How does a binder grip a surface where greasy side chains sit among acidic ones? This site on ClpS, the ATP-dependent Clp protease adapter protein of Clostridium acetobutylicum, mixes hydrophobic helix faces with glutamates and a polar loop, so covering it means displacing water from groups that still need hydrogen bonds.

Target sequence: MSLKTSFDENIKQKHKIEKPKMYKVILHNDDYTTMEFVIEILINVFNKVPANAVKITFDVHKNGIGIAGVYPYDIAATKINEVKKLAYKNGYPLKLTMGEV

Starting nanobody: QVQLQESGGGLVQPGGSLRLSCAASGFTFSDNTMYWVRQAPEKGLEWVSTIFAKYGVAYYKDSVKGRFTVSRDNAKNTLYLQMNSLKPEDAAQYYCAKELNPRWLAPPDNPELLYRGQGTQVTVSS

Predicted complex (target, then binder):
């Protein structure tokens, strides 16, 4: 049996596996983080188009929370950590959480 | 000191158009989110639109979306509001505005917290 054949069967086996659990990344309102900063991270970290970034930012203001995106766990955690570093560098107390969809 | 001077208001028939201008000075215009707000007689101050400093992205009150366009010229320190398809409900004193404390997630539902100029009157009559 060749390694190529074994690799192909592993790929087919992975295709039968259920989709990974997905997590929404939640932005929380506060009194110090600027709307401009929130728009910036939504575009650059969460890959939102500018119009959508502005809408999400207003949702955070109006509803206290907004959804930055939906990702598998490891991707959501990585993006949250990247934003936490950026917020810390700028002195903002921006809070991000994740929740299972 | 921050100065905002609005102009371009006037009398127009329903369905007509006006372009408002706001000359800004005393702050770095290109770094600041800018707003249009309005006040009709015996009404509270109402948010109309926001234009952000970076990317020039704009956001509008639902009732003016598609009819109004906010824009900015950072080289001229000037904010604009193009108003098309004007309705009697749009008649108001219009103000150019900015936040004095931009470190807050400033609420468009609290336009009274914004610093604004003297305003320009828009009258819509048949």
């Amino acid at each position: 049996m060749s390694l190529k054949t074994s690799f192909d069967e592993n790929i087919k086996q992975k295709h039968k596996i259920e989709k990974p659990k997905m997590y929404k990344v939640i932005l929380h309102n506060d009194d110090y983080t600027t709307m401009e900063f929130v728009i910036e991270i939504l575009i650059n970290v969460f890959n939102k188009v500018p119009a959508n970034a502005v809408k999400i930012t207003f949702d955070v203001h109006k509803n206290g929370i907004g959804i930055a995106g939906v990702y598998p766990y490891d991707i959501a955690a990585t993006k949250i950590n990247e934003v936490k570093k950026l917020a810390y560098k700028n002195g903002y107390p921006l809070k991000l959480t994740m929740g299972e969809v | 000191q921050v100065q905002l001077q609005e102009s371009g208001g006037g009398l127009v028939q329903p369905g007509g158009s006006l372009r408002l201008s706001c000359a800004a000075s005393g702050f770095t215009f290109s770094d600041n989110t800018m707003y249009w707000v309005r006040q009709a007689p015996e009404k509270g101050l109402e948010w109309v639109s926001t234009i952000f400093a970076k990317y020039g992205v704009a956001y509008y009150k639902d009732s003016v979306k598609g009819r109004f366009t906010v824009s900015r010229d950072n080289a001229k320190n000037t904010l604009y509001l193009q108003m098309n398809s004007l309705k009697p409900e749009d008649a108001a004193q219009y103000y150019c505005a900015k936040e004095l404390n931009p470190r807050w997630l400033a609420p468009p539902d609290n336009p009274e917290l914004l610093y604004r100029g003297q305003g320009t009157q828009v009258t819509v009559s048949s």

Residues are numbered sequentially along each chain, not by an antibody scheme. The structures are all modeled, so read every effect on binding as a prediction, not a measurement.

Does L105F, in the binder's CDR3 loop, improve binding, or is it a liability?

Result: Neither; it is predicted to be neutral and is not kept. Leu105 rests against the target's Thr34 and Met35, while phenylalanine meets the target's Asp31 instead, apparently an even trade.

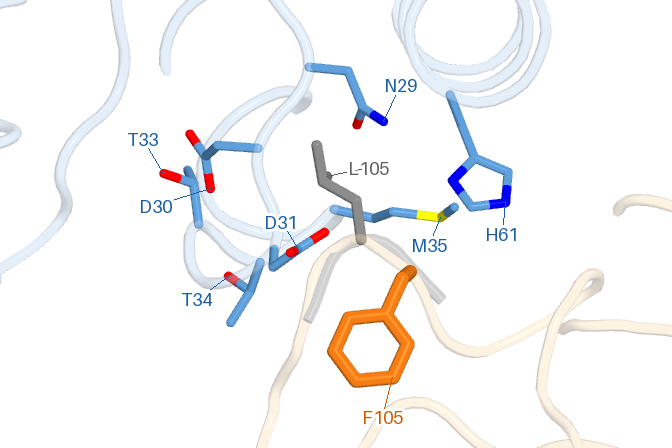
L105F, with the old side chain gray, the new one orange, and target residues including Asp31, Thr34 and Met35 blue. Here and below, any dashes link polar atoms that lie close in one sampled model; some don't hold up in repeat predictions, and the text doesn't count them.

How does V57Y in CDR2 change binding?

Result: It erodes predicted binding. Val57 fits against the target's Pro50 and Val54, and with tyrosine no reliable pose emerges. The ring may be too large for this spot.

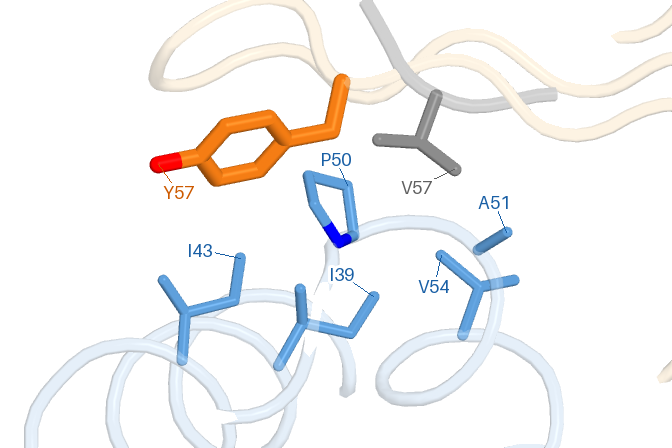
V57Y beside target Pro50 and Val54.

Is the binder worse than the running best after R103S in CDR3?

Result: No, it is expected to bind about the same. Arg103 only grazes the target, whereas serine hydrogen-bonds to the backbone at target Asp31 and Thr34. Some CDR2 packing is lost, perhaps canceling the gain.

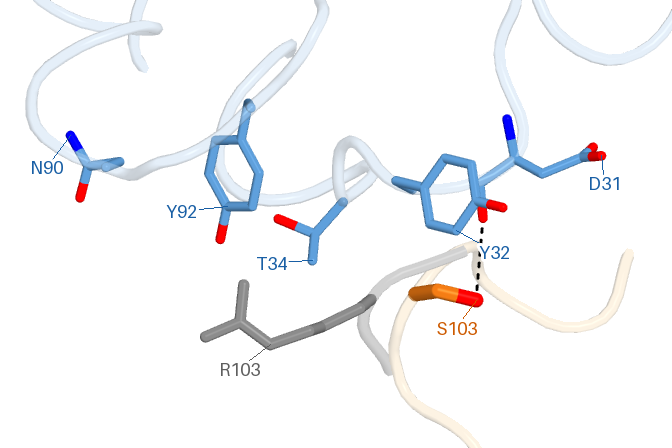
R103S near target Asp31, Tyr32 and Thr34.

Do F52V, Y59V, W104R and A106N together help or hurt?

Result: They are a predicted liability, and the starting design stays. This candidate has no convincing pose. Shrinking Phe52 and Tyr59 plausibly uncovers the target's hydrophobic Val54 and Phe58, though the CDR3 swaps may share the blame.

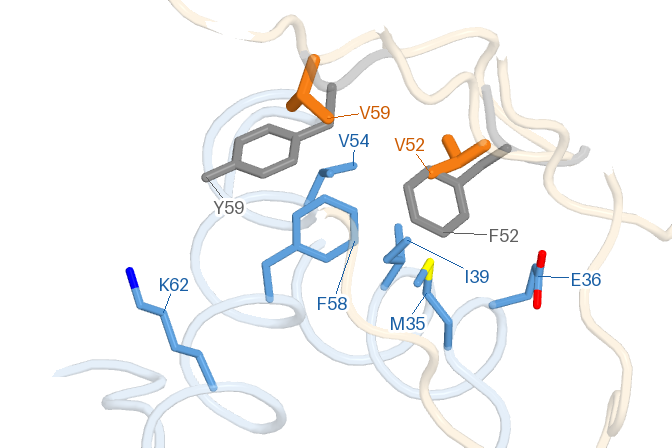
F52V and Y59V near target Met35, Val54 and Phe58.

How does pairing L105F with A106P change binding?

Result: It boosts predicted binding, giving a new running best. Ala106 only brushed the target's His61; proline packs against both it and neighboring Phe58. The binder's Trp104 now nestles among target His28, Met35, Val38, Val60 and Leu94. Since L105F alone was neutral, proline's rigidity may be shaping the loop, possibly with help from Phe105.

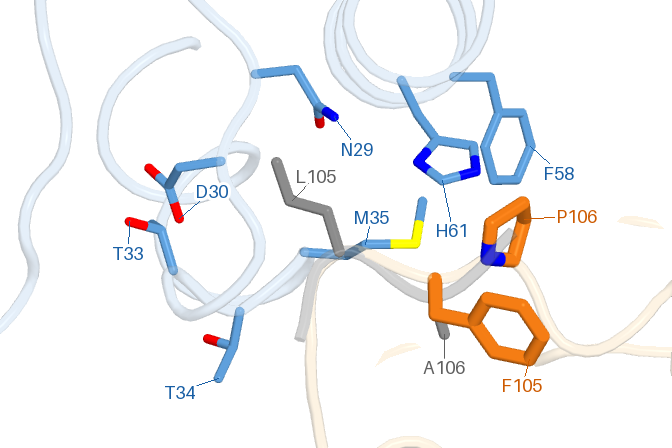
L105F and A106P near target Met35, Phe58 and His61.

Is binding worse after R103S, W104G, F105M and P106N?

Result: No, it is modeled as about the same, and the swaps are set aside. Trp104's extensive packing disappears, but Gly104 makes backbone hydrogen bonds to target Asp31 and His61, and Asn106 keeps proline's partners, which may compensate.

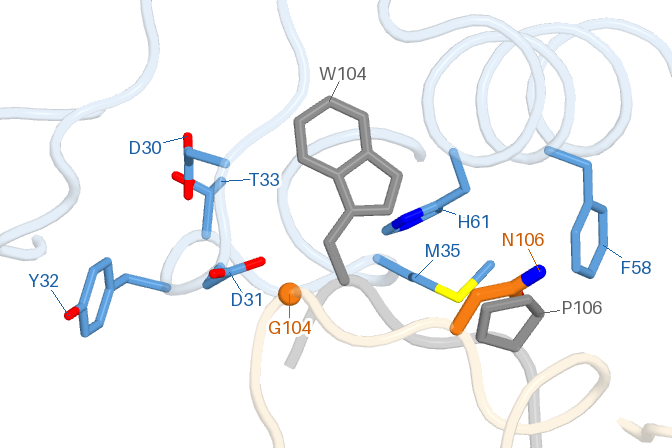
W104G and P106N near target Asp31, Phe58 and His61.

Are A53H, V57L, R103L and W104A an improvement or a liability?

Result: A large predicted liability. No dependable pose remains. The swaps remove the buried tryptophan and enlarge CDR2 residues facing target Glu36, Pro50 and Val54, so the cause cannot be singled out.

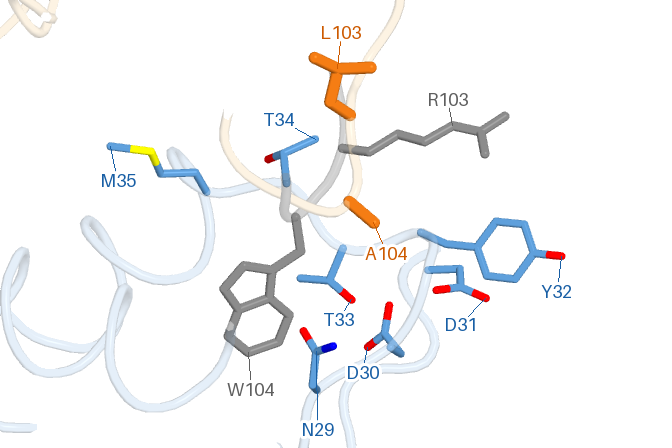
W104A and R103L along target residues Asn29 to Met35.

What do Y55L and W104S do to binding?

Result: They weaken it in the model. Leu55 lacks tyrosine's hydrogen bond to target Asn44, and Ser104 finds no lasting partner. The pose shifts, and CDR2 loses packing on target Pro50 and Val54.

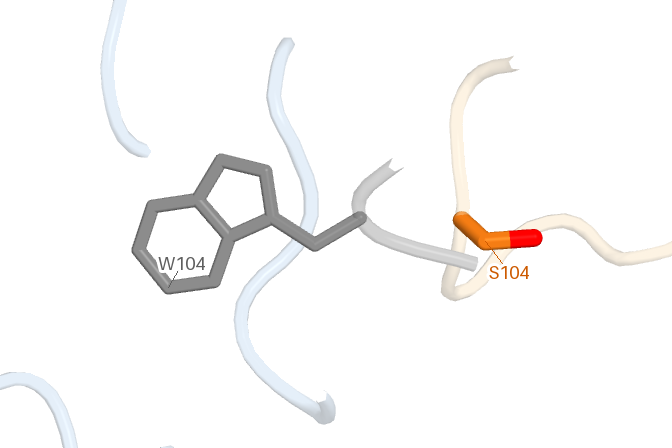
W104S, with the old binder laid onto the new pose and no target residue close enough to draw.

Does a candidate with just W104G and P106N bind worse than the running best?

Result: No, the prediction is about level, so nothing is carried forward. Gly104 pairs its backbone with those of target Asp31 and Thr33, while the binder's Phe105 picks up target Asn29 and Thr33. A flexible loop may be finding another way to fit.

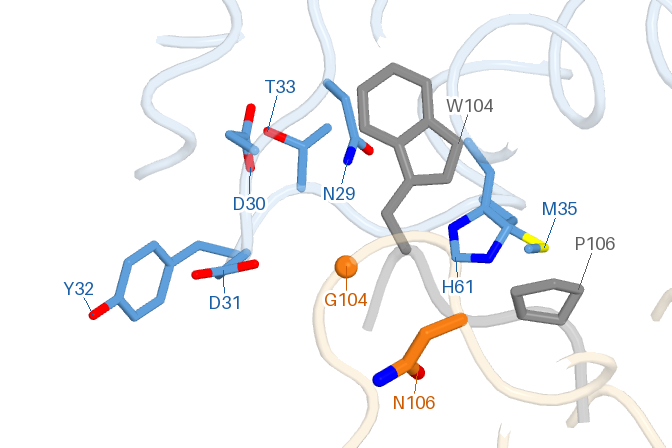
W104G and P106N near target Asp31, Thr33 and His61.

Does F105M alone improve binding, or is it a liability?

Result: Neither; the computed effect is neutral, and Phe105 stays. Both side chains merely skim target Met35 and His61, so little seems to be at stake.

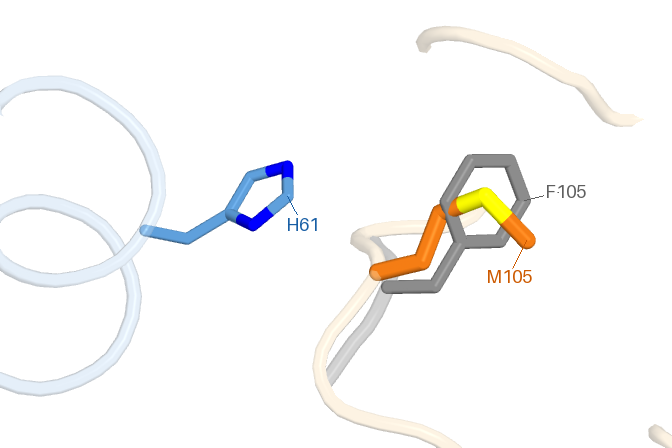
F105M beside target His61.

Briefly, how does Y59F in CDR2 change binding?

Result: It sharply erodes predicted binding. Tyr59 leans on target Phe58, and removing only its hydroxyl leaves no trustworthy pose. That packing contact does not explain so large a loss.

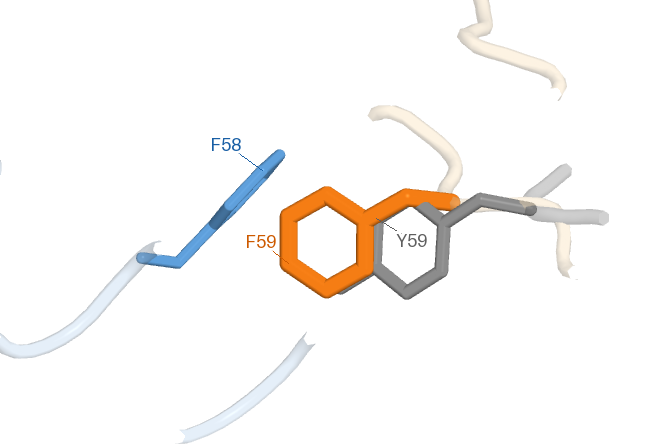
Y59F beside target Phe58.

Is the binder worse after D31K in CDR1, with R103S, F105M and P108I?

Result: No, it is predicted to bind better and becomes the running best. Ser103 gains a backbone hydrogen bond with target Met35, Met105 settles against target His61, and Ile108 reaches target Phe58, where their predecessors made little or no contact. Binder position 31 stays clear of the target. R103S and F105M were each neutral alone on earlier designs, so the gain may need the other swaps or the combination.

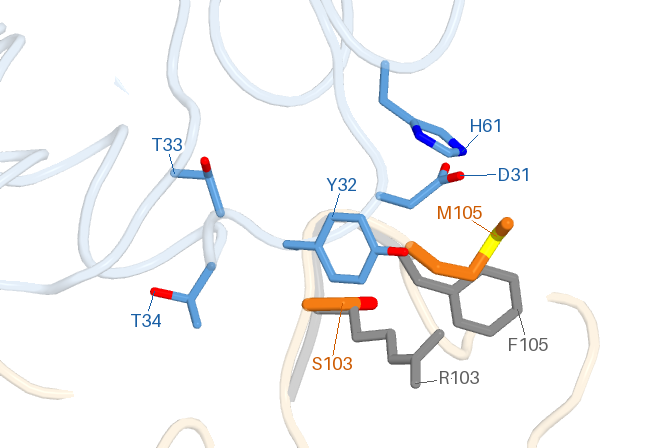
R103S and F105M near target Thr34 and His61.

Do K31R and S103Y help or hurt?

Result: They hurt predicted binding badly. Binder position 31 still has no steady contact, which points toward Tyr103. It loses serine's backbone bond to target Met35, and the adjacent Trp104 loses hold of target Thr57, suggesting a disturbed loop.

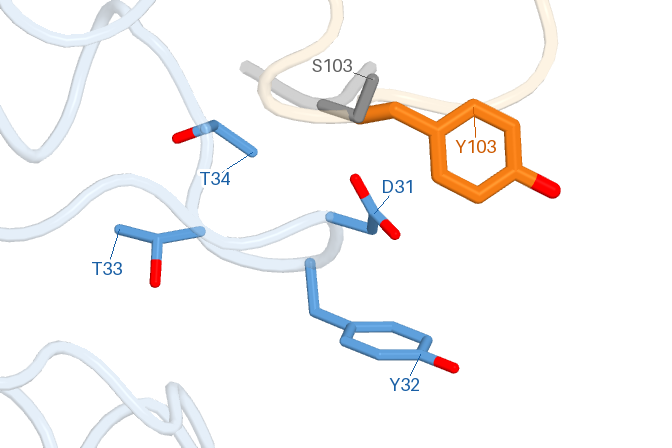
S103Y beside target residues Asp31 to Thr34.

How do the CDR3 swaps L100E, P102K, S103Y and W104G change binding?

Result: They erode modeled binding. Lys102 adds a salt bridge to target Glu36, but Glu100 has no partner, and Tyr103 and Gly104 hardly reach the target loop. The pose shifts, and the new charge pairing apparently cannot repay the lost packing.

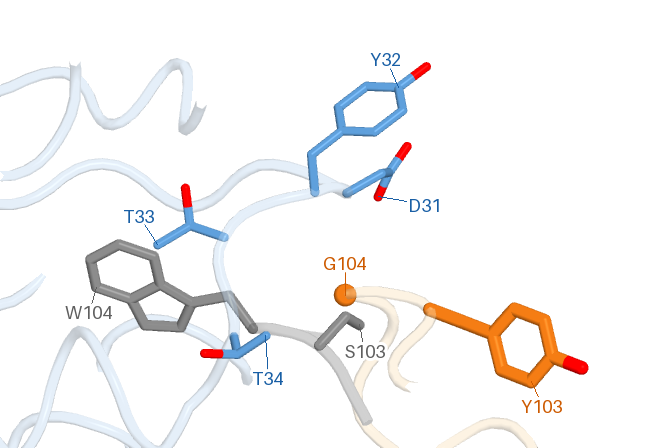
W104G and S103Y near target Asp31 to Thr34, with the old binder laid onto the new pose.

Is binding worse after Y55V, Y59V, W104Y and I108F?

Result: Yes, it is predicted to be far worse. Tyr104 lies along the target's polar loop, from Asn29 to Tyr32, instead of reaching tryptophan's hydrophobic partners. Val55 lacks the bond to target Asn44, and in the shifted pose the binder's Phe52 leaves target Met35, Val54 and Phe58.

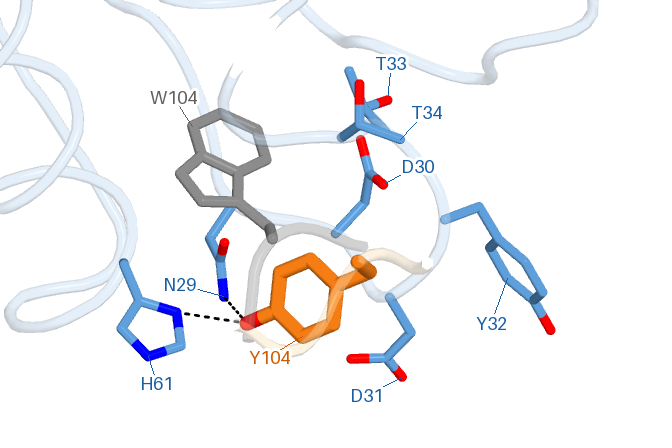
W104Y near target Asn29, Tyr32 and His61.

Are S103Y and W104G, on their own, an improvement or a liability?

Result: A severe liability in the model. Both new residues form backbone hydrogen bonds with the target loop, but tryptophan's packing is gone and Pro106 comes away from target Phe58 and His61. Backbone pairing seems insufficient here.

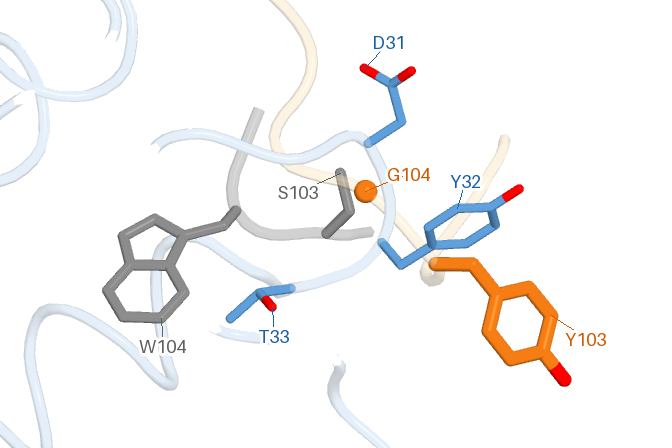
W104G and S103Y near target Asp31 to Thr33, with the old binder laid onto the new pose.

What does K54Y in CDR2 do to binding?

Result: It boosts predicted binding and joins the running best. Lys54 formed a salt bridge with target Glu40. Tyrosine instead lies across target Glu40, Ile43 and Asn44, hydrogen-bonding to Asn44 and, through its backbone, to Glu36. Broader coverage of this helix plausibly outweighs the ion pair.

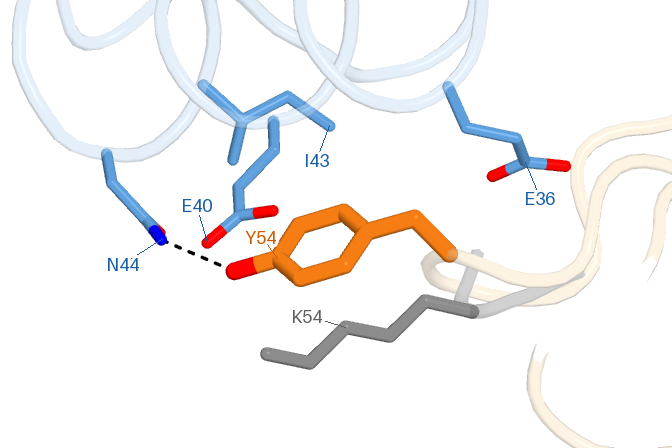
K54Y beside target Glu36, Glu40, Ile43 and Asn44.

Is this running best a worse binder after W104G and P106N?

Result: Yes, it is expected to bind far worse. Tryptophan's packing vanishes, Asn106 lacks proline's contact with target Phe58, and Ser103 loses its bond to target Met35. The same pair was neutral earlier, so its cost appears to depend on the surrounding sequence.

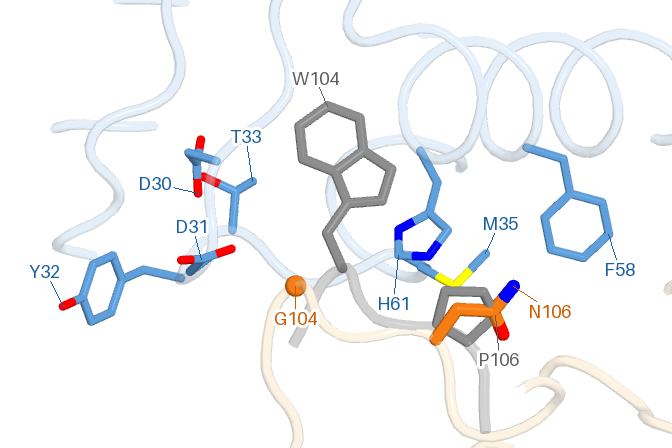
W104G and P106N near target Met35, Phe58 and His61.

Do A53N, Y54H, W104Y and P106I improve binding or undermine it?

Result: They greatly undermine predicted binding, and the candidate cannot be placed reliably. The swaps alter both CDR2's contacts around target Glu36 and CDR3's around target His61, so blame cannot be assigned to any one.

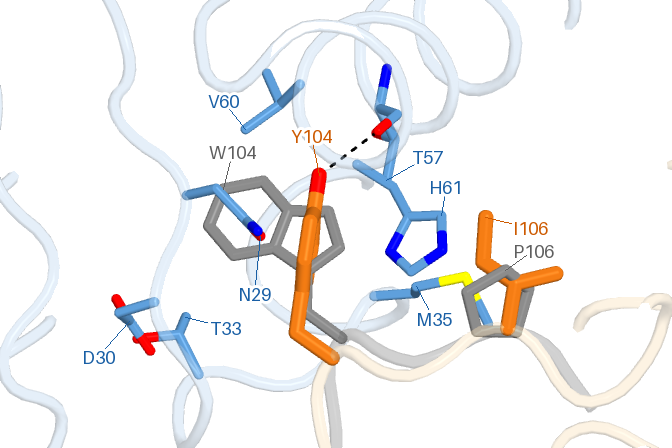
W104Y and P106I near target Met35, Val60 and His61.

The best design overall carries D31K, K54Y, R103S, L105M, A106P and P108I. It is predicted to bind far better than the start, with moderate confidence in the modeled interface.

Final sequence: QVQLQESGGGLVQPGGSLRLSCAASGFTFSKNTMYWVRQAPEKGLEWVSTIFAYYGVAYYKDSVKGRFTVSRDNAKNTLYLQMNSLKPEDAAQYYCAKELNPSWMPPIDNPELLYRGQGTQVTVSS

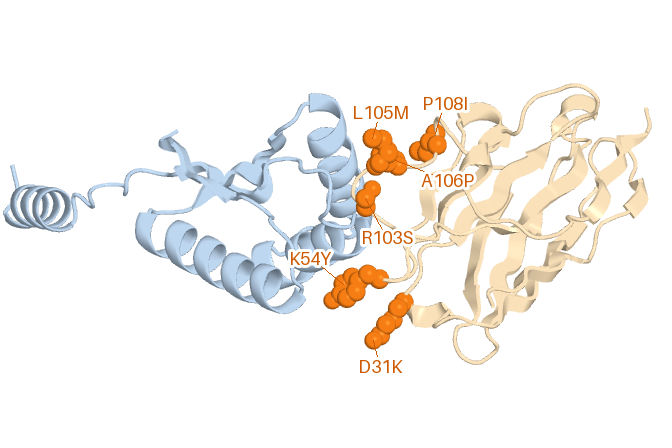
The final complex, with the target pale blue, the binder pale orange and side chains that differ from the start as orange spheres.

The predictions favor a binder that grips with both CDR2 and CDR3. In CDR2 they favor aromatics: Phe52 over target Met35, Ile39, Val54 and Phe58, Tyr54 and Tyr55 around target Ile43, and Tyr59, hydroxyl included, on target Phe58. A compact Val57 suits target Pro50 and Val54, while the binder's Thr33 and CDR2 backbone supply hydrogen bonds to target Glu36.

In CDR3 they favor Trp104 reaching the pocket lined by target Met35, Val38, Val60 and Leu94, flanked by a backbone-bonded Ser103 and by Met105 and Pro106 against target His61. They argue against tyrosine at binder position 57 and phenylalanine at 59. From combined swaps only, they also disfavor tyrosine at 103 and replacing Trp104 once the loop around it has these contacts.